The starting design was a 78-residue minibinder, mostly helical with a short strand near its C-terminus, and it had no well-defined position on its target, an immunoglobulin I-set domain-containing protein. All structures and binding outcomes described here were computed, and none was measured.

Target sequence: MSGMRKSPQITQKMSLHEAGDGSNLSIELRCTSHSEPQIAWLVNSAQVQDGGKYKLVFRKEGGADTYYASLTATGTTKNTSAPTKYEVRLRNDAGESMAWIQSFLG

Starting binder sequence: SEEEAIEGSPEYKMYAKIVDRLLVRLRREAKQVPDDDEEGFDKIAKRATKKLQVLEKKGFKKLIAKLQSKVVAGQRTQ

Predicted complex (target, then binder):
């Protein structure tokens, strides 16, 4: 078996992009993994699914072991009492990686 | 105009400097917190939230937006 087996390795740091009017946001990252990882997105510690407010994209890119992940949220508003925490978990047979980003847009 | 009067006031200018200094401090503090120390990042987010509440009471909308544009991010591998 070629290559070293590792948990998914985040290669493009998680970033958040807000629409200018604050009505939506998108969060994206990239990782490498020897096999397709399992992915979960959490908003304020509750797992969310594709559909409704959230659009989730997860796909392999090019010919390498590189994967693209994104979450888009619509109908967002600014919150001055607490930020919203967005979290992704990526797991393969060697382990798990996670990333989070906090925004006052939720 | 009301917007010009607010933004020209000594109080607004004082808070504008406070927000600028806070943003530098929050970025510096975030770099010092280990990537896997979620509690450390939560403390930084709470400090920003407290200042936002003060700015909201004063109606300093542009300063609120400036402080809200900052994000706190981290990651870890298990």
């Amino acid at each position: 078996m070629s290559g070293m087996r590792k948990s998914p390795q985040i290669t493009q740091k998680m970033s958040l992009h807000e629409a200018g009017d604050g009505s939506n946001l998108s969060i994206e990252l990239r990782c490498t993994s020897h096999s397709e990882p399992q992915i979960a997105w959490l908003v304020n510690s509750a797992q969310v699914q594709d559909g409704g407010k959230y659009k989730l994209v997860f796909r392999k890119e090019g010919g390498a072991d590189t994967y693209y992940a994104s979450l888009t949220a619509t109908g967002t508003t600014k919150n001055t009492s607490a930020p919203t925490k967005y979290e992704v978990r990526l797991r393969n047979d060697a382990g798990e990686s996670m990333a989070w980003i906090q925004s006052f847009l939720g | 105009s009301e917007e010009e009067a607010i933004e020209g006031s000594p109080e607004y200018k004082m808070y504008a400097k406070i927000v600028d200094r806070l943003l530098v401090r929050l970025r510096r503090e975030a770099k010092q917190v280990p990537d896997d120390d979620e509690e450390g990042f939560d403390k930084i987010a709470k400090r920003a939230t407290k200042k936002l509440q003060v700015l909201e009471k004063k109606g300093f909308k542009k300063l609120i937006a400036k402080l809200q544009s900052k994000v706190v991010a981290g990651q870890r591998t298990q």

## Variant 1: Gly74→Leu

The swap put a bulky side chain on the binder's strand, where Gly74 had no assignable partner. Per the model, it probably impaired recognition of the target. The binder still had no settled position, so contacts could not explain the loss.

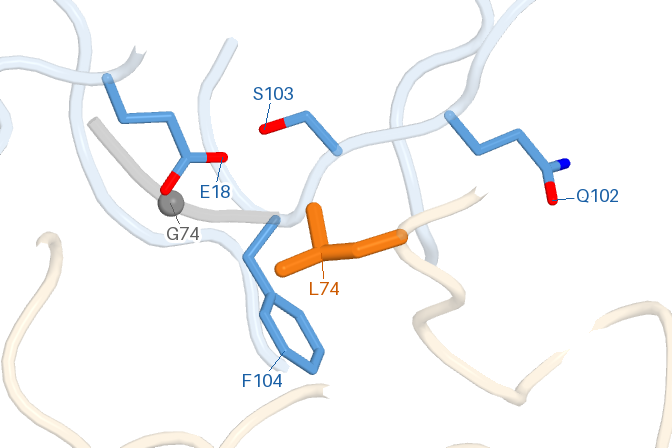
Gly74→Leu near target Glu18, Gln102, Ser103 and Phe104, with the old binder laid onto the new pose (old side chain gray, new one orange, target residues blue). Here and below, any dashes link polar atoms that lie close in one sampled model; only those that persist from model to model count as bonds in the text.

## Variant 2: Asp42→Leu and Arg76→Phe

Two charged binder residues without defined contacts, in the third helix and the strand, became hydrophobic. Together the swaps weakened predicted binding. The added nonpolar surface did not settle the binder onto the target.

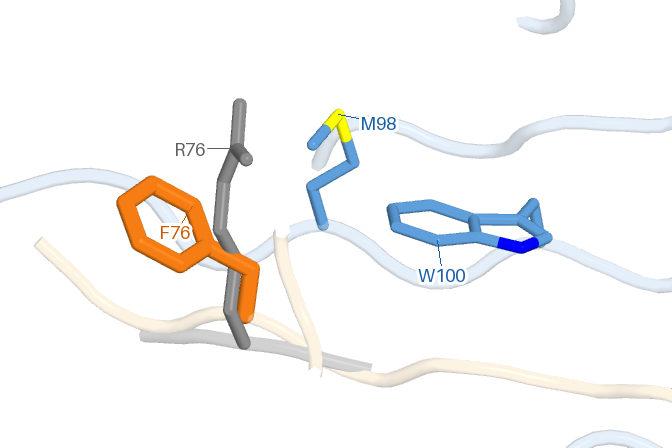
Arg76→Phe with target Met98 and Trp100.

## Variant 3: Asp36→Asn and Ile64→Gly

These swaps removed a charge from a binder loop and a side chain from the fourth helix. The complex was expected to be weaker, and its geometry stayed uncertain. Glycine may have loosened the helix, though its effect was not isolated.

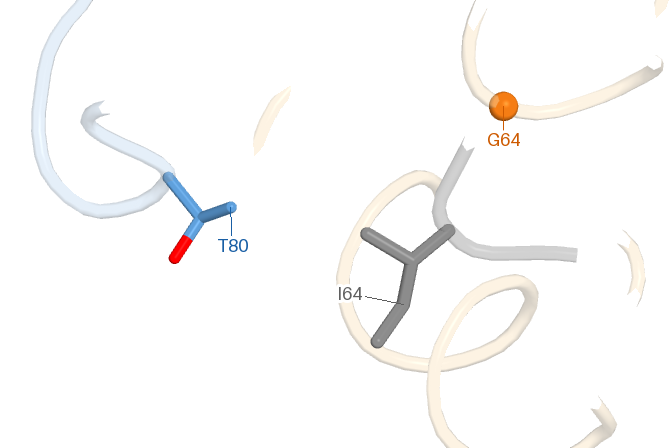
Ile64→Gly with target Thr80.

## Variant 4: Gln68→Leu and Gln75→Glu

One binder glutamine, in the fourth helix, became nonpolar, and another, in the strand, became acidic. In the model, the pair probably impaired recognition. No reliable interface emerged to show why.

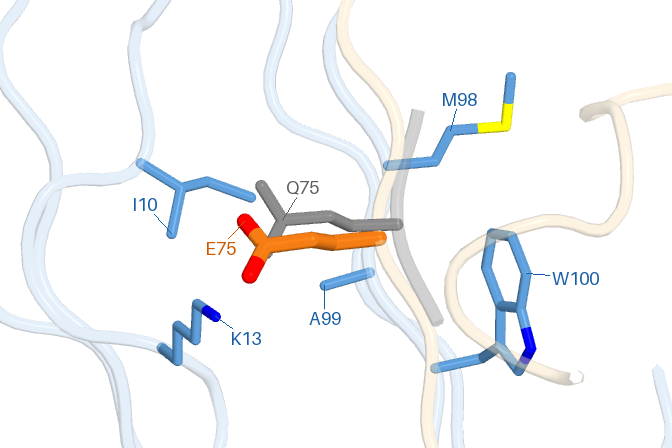
Gln75→Glu with target Ile10, Lys13, Met98, Ala99 and Trp100.

## Variant 5: Glu38→Gln and Gln53→Tyr

The binder's third helix lost a negative charge and gained an aromatic ring, at sites with no established partners. The effect was to weaken computed binding, and the binder remained unplaced.

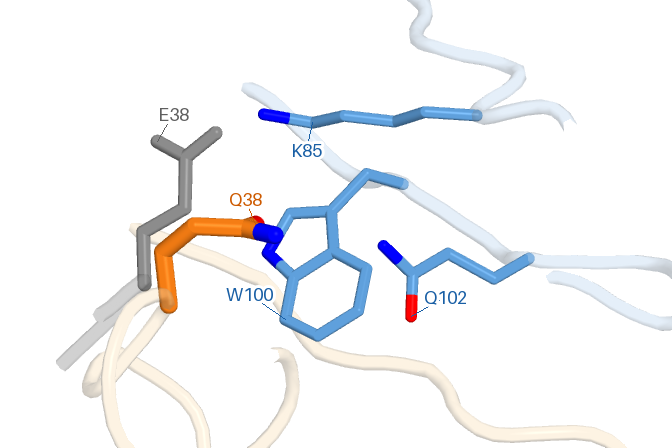
Glu38→Gln with target Lys85, Trp100 and Gln102.

## Variant 6: Asp36→Phe and Val72→Met

A binder loop aspartate became aromatic, and a strand valine became longer and more flexible. This was expected to weaken the complex. Losing valine's preference for strands might have contributed, but there were no dependable contacts to judge by.

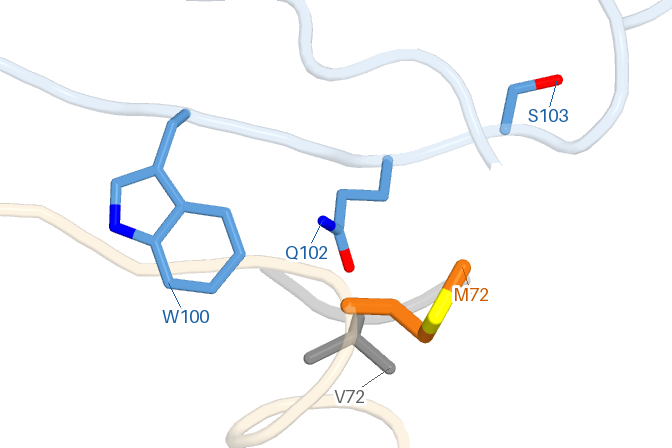
Val72→Met with target Trp100, Gln102 and Ser103.

## Variant 7: Ile64→Asn and Arg76→Met

The binder's fourth helix took a polar residue, and its strand lost a positive charge. Recognition probably suffered, according to the model. With the docking unresolved before and after, neither swap could be singled out.

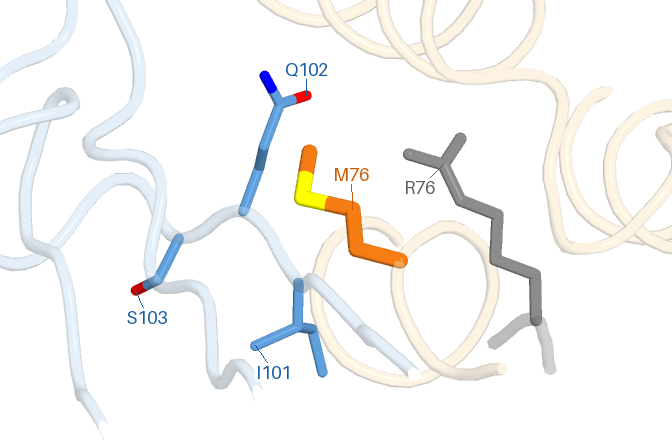
Arg76→Met with target Ile101, Gln102 and Ser103, the old binder laid onto the new pose.

## Variant 8: Asp42→Glu and Leu52→Ile

Both swaps in the binder's third helix were conservative, lengthening an acid and moving a branch point. They lowered predicted binding, and the binder again found no definite site.

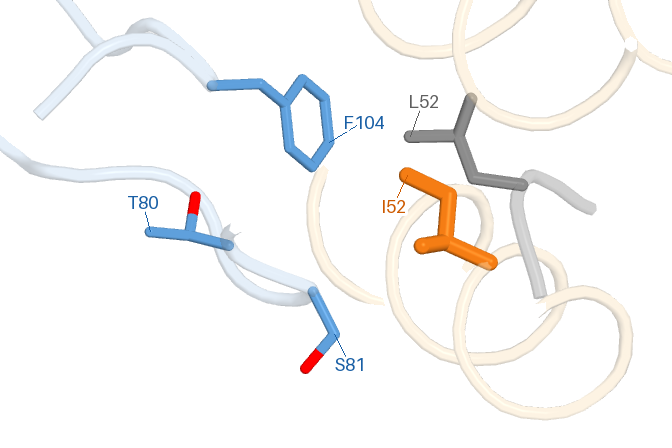
Leu52→Ile with target Thr80, Ser81 and Phe104.

## Variant 9: Gln75→Leu

This time the binder's strand glutamine changed alone, to a hydrophobic residue of similar size. A weaker complex was expected, with no trustworthy contacts to account for it. The starting sequence remained the best design so far.

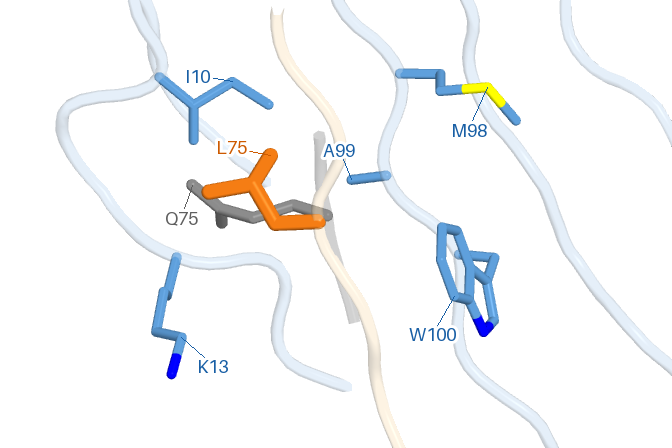
Gln75→Leu with target Ile10, Lys13, Met98, Ala99 and Trp100.

## Variant 10: Gln53→Lys and Glu56→Ala

These binder residues lay about a turn apart on the third helix, neither with a defined partner. Per the model, swapping them probably enhanced recognition greatly, and both swaps were carried forward.

The binder now took a definite position, with Lys53 against target Ser81 and Ala56 against target Thr80. Lysine's long, flexible chain may have suited this loop of small polar residues, and a shorter side chain at 56 may have let the helix approach it. The credit could not be divided between them.

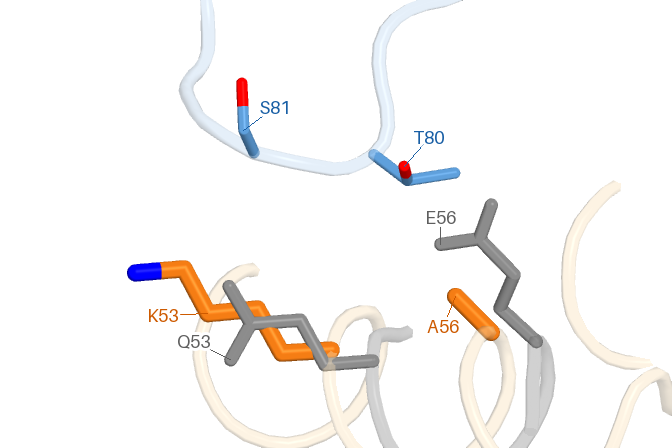
Gln53→Lys and Glu56→Ala with target Thr80 and Ser81.

## Variant 11: Gln75→Thr

In the best design so far, binder Gln75 rested against target Ile10 and Ala99. Threonine weakened predicted binding sharply and left the binder without a reliable position, so glutamine stayed. The shorter side chain may have failed to reach across those two target strands. Since leucine had also fared worse, glutamine's shape or polar tip might have mattered as well.

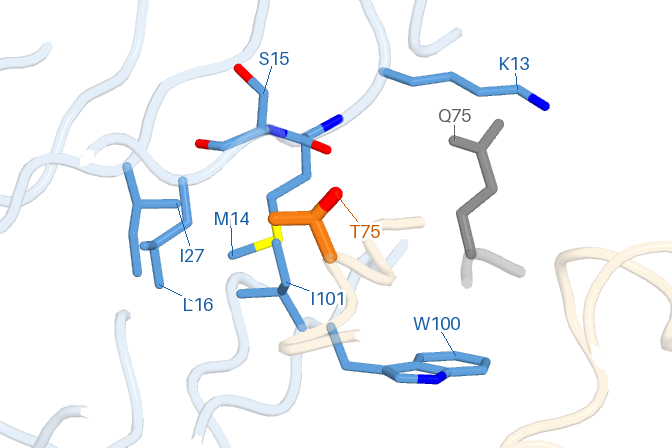
Gln75→Thr with target residues including Lys13, Met14, Trp100 and Ile101.

## Variant 12: Lys70→Phe

Binder Lys70, in the loop before the strand, only grazed target Gln102 and Phe104. Phenylalanine was expected to strengthen the complex greatly, and it was kept. The ring merely brushed the same residues and target Ser103, so the contacts did not explain so large a gain. An effect on the loop's conformation was one possibility.

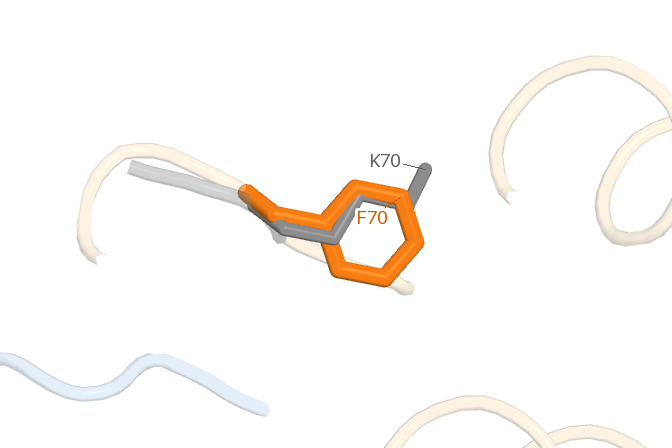
Lys70→Phe, with no target residue close enough to be drawn.

## Variant 13: Glu38→Tyr and Ile64→Asp

Binder Glu38 formed a salt bridge with target Lys85 and lay against target Trp100, although it was also near the like charge of target Glu87. Binder Ile64 made only glancing contact with target Thr80. In the model, the swaps probably impaired recognition severely, and they were dropped.

The binder lost its defined position. Breaking the salt bridge or putting aspartate into the fourth helix could each have been responsible.

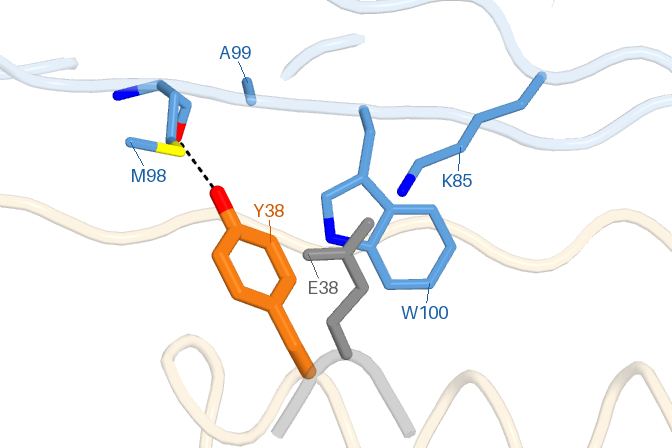
Glu38→Tyr with target Lys85, Met98, Ala99 and Trp100.

## Variant 14: Phe41→Ser and Lys51→Ala

On the binder's third helix, Phe41 leaned on target Trp100, while Lys51 had no consistent target contact. The pair strengthened predicted binding and joined the best design so far.

Ser41 hydrogen-bonded to target Trp100, and Ala51 stayed out of the interface. Binder Glu38 and Ala45 gained packing against target Lys85 and Gln102, respectively, while binder Val72 lost its packing against that glutamine. A small polar residue may have let the helix sit closer, though alanine's preference for helices could also have helped.

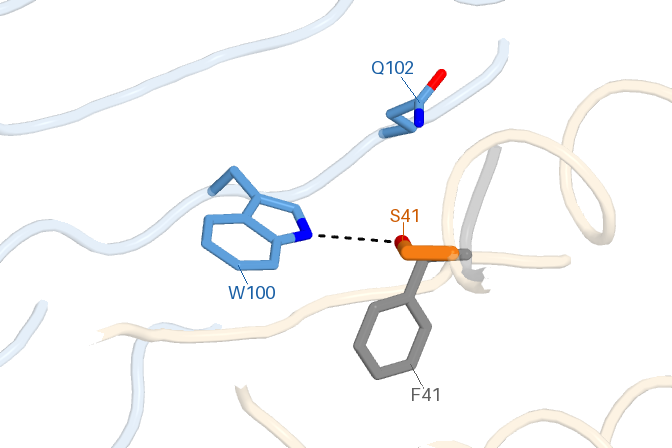
Phe41→Ser with target Trp100 and Gln102.

## Variant 15: Ser69→Thr

Binder Ser69, in the fourth helix, had no lasting contact with the target. The swap was expected to leave the complex about as strong, and it was not kept. Threonine found no steady partner either, which likely explained the indifference.

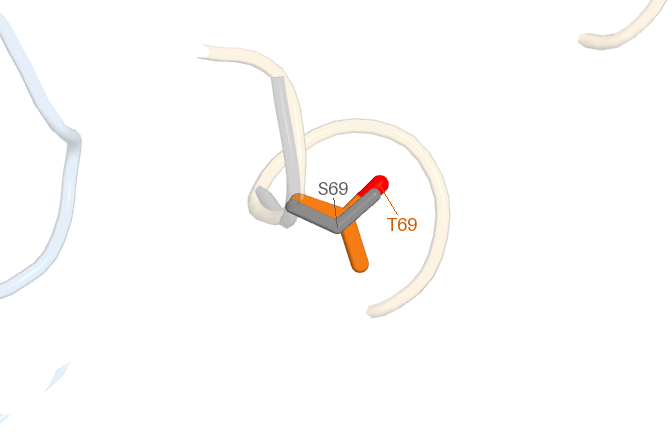
Ser69→Thr, with no target residue near enough to be drawn.

## Variant 16: Ile6→Leu

Binder Ile6 sat in the first helix, outside the interface. Per the model, leucine probably left recognition intact, and the best design so far stood. The new side chain was chemically similar and likewise did not engage the target.

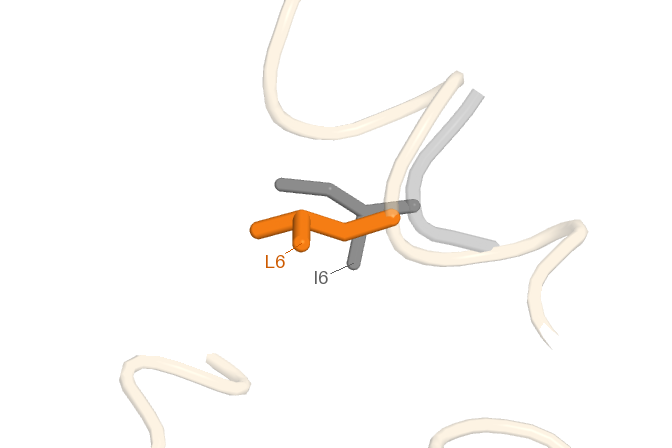
Ile6→Leu, with no target residue within drawing distance.

## Variant 17: Ala56→Asp and Val71→Thr

Binder Ala56 touched target Thr80, and the binder's loop residue Val71 lay against target Ile101 and Ser103. The swaps left predicted binding about as it was and were not adopted.

Both new residues kept the same partners, threonine plausibly because it shares valine's shape. The tolerance of aspartate suggested that removing a negative charge at 56 had not been the main source of the gain in variant 10.

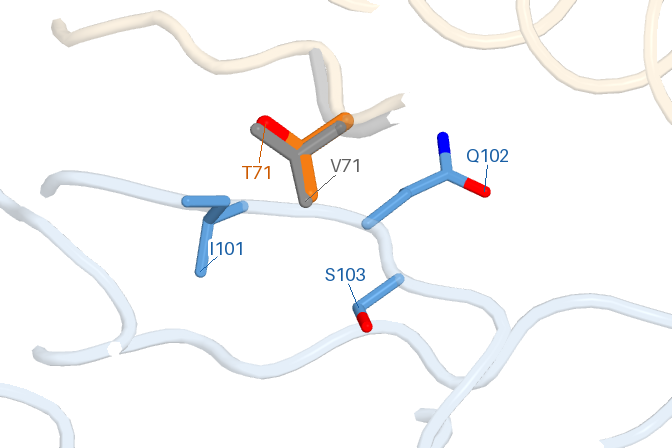
Val71→Thr with target Ile101, Gln102 and Ser103.

## The resulting design and what the target favored

The best design overall came from variant 14 and carried Phe41→Ser, Lys51→Ala, Gln53→Lys, Glu56→Ala and Lys70→Phe. It was predicted to bind far better than the start, with a confidently modelled interface.

Final binder sequence: SEEEAIEGSPEYKMYAKIVDRLLVRLRREAKQVPDDDEEGSDKIAKRATKALKVLAKKGFKKLIAKLQSFVVAGQRTQ

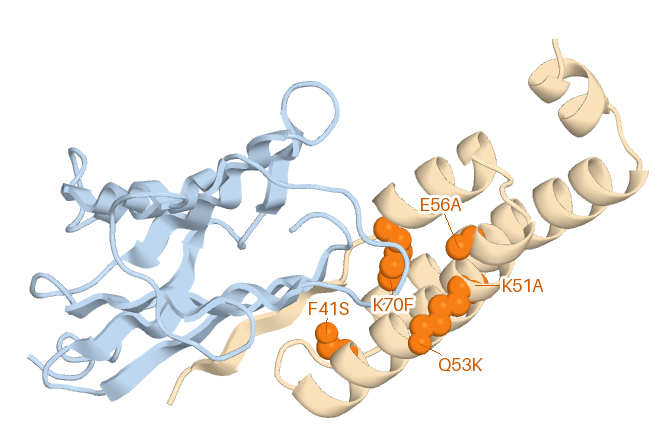
The whole final complex, with the target pale blue, the binder pale orange and the side chains that differ from the start as orange spheres.

The predictions favored a binder strand paired along the target's C-terminal strand. Binder Val72, Gly74, Arg76 and Gln78 made backbone hydrogen bonds with target Gln102, Trp100, Met98 and Glu96, respectively. Glycine was preferred over leucine at 74, and glutamine, lying against target Ile10 and Ala99, was the best residue tried at 75. Just before the strand, the model strongly preferred phenylalanine to lysine at 70 and accepted either small branched residue tried at 71.

The binder's third helix supplied much of the remaining interface. The favored arrangement had acids at 38 and 42 for target Lys85 and a small hydrogen-bonding residue at 41 for target Trp100. Binder Ala48, Thr49 and Leu52 covered target Phe104, while lysine at 53 and a short side chain at 56 met target Ser81 and Thr80. Outside that helix, binder Asp35 formed a salt bridge with target Lys13, and binder Gln68 hydrogen-bonded to the backbone of target Asn79.

The predictions argued against replacing Gln75 or adding hydrophobic residues indiscriminately. They also disfavored removing the acid at 38 or giving up isoleucine at 64, though those two cautions rested only on paired swaps.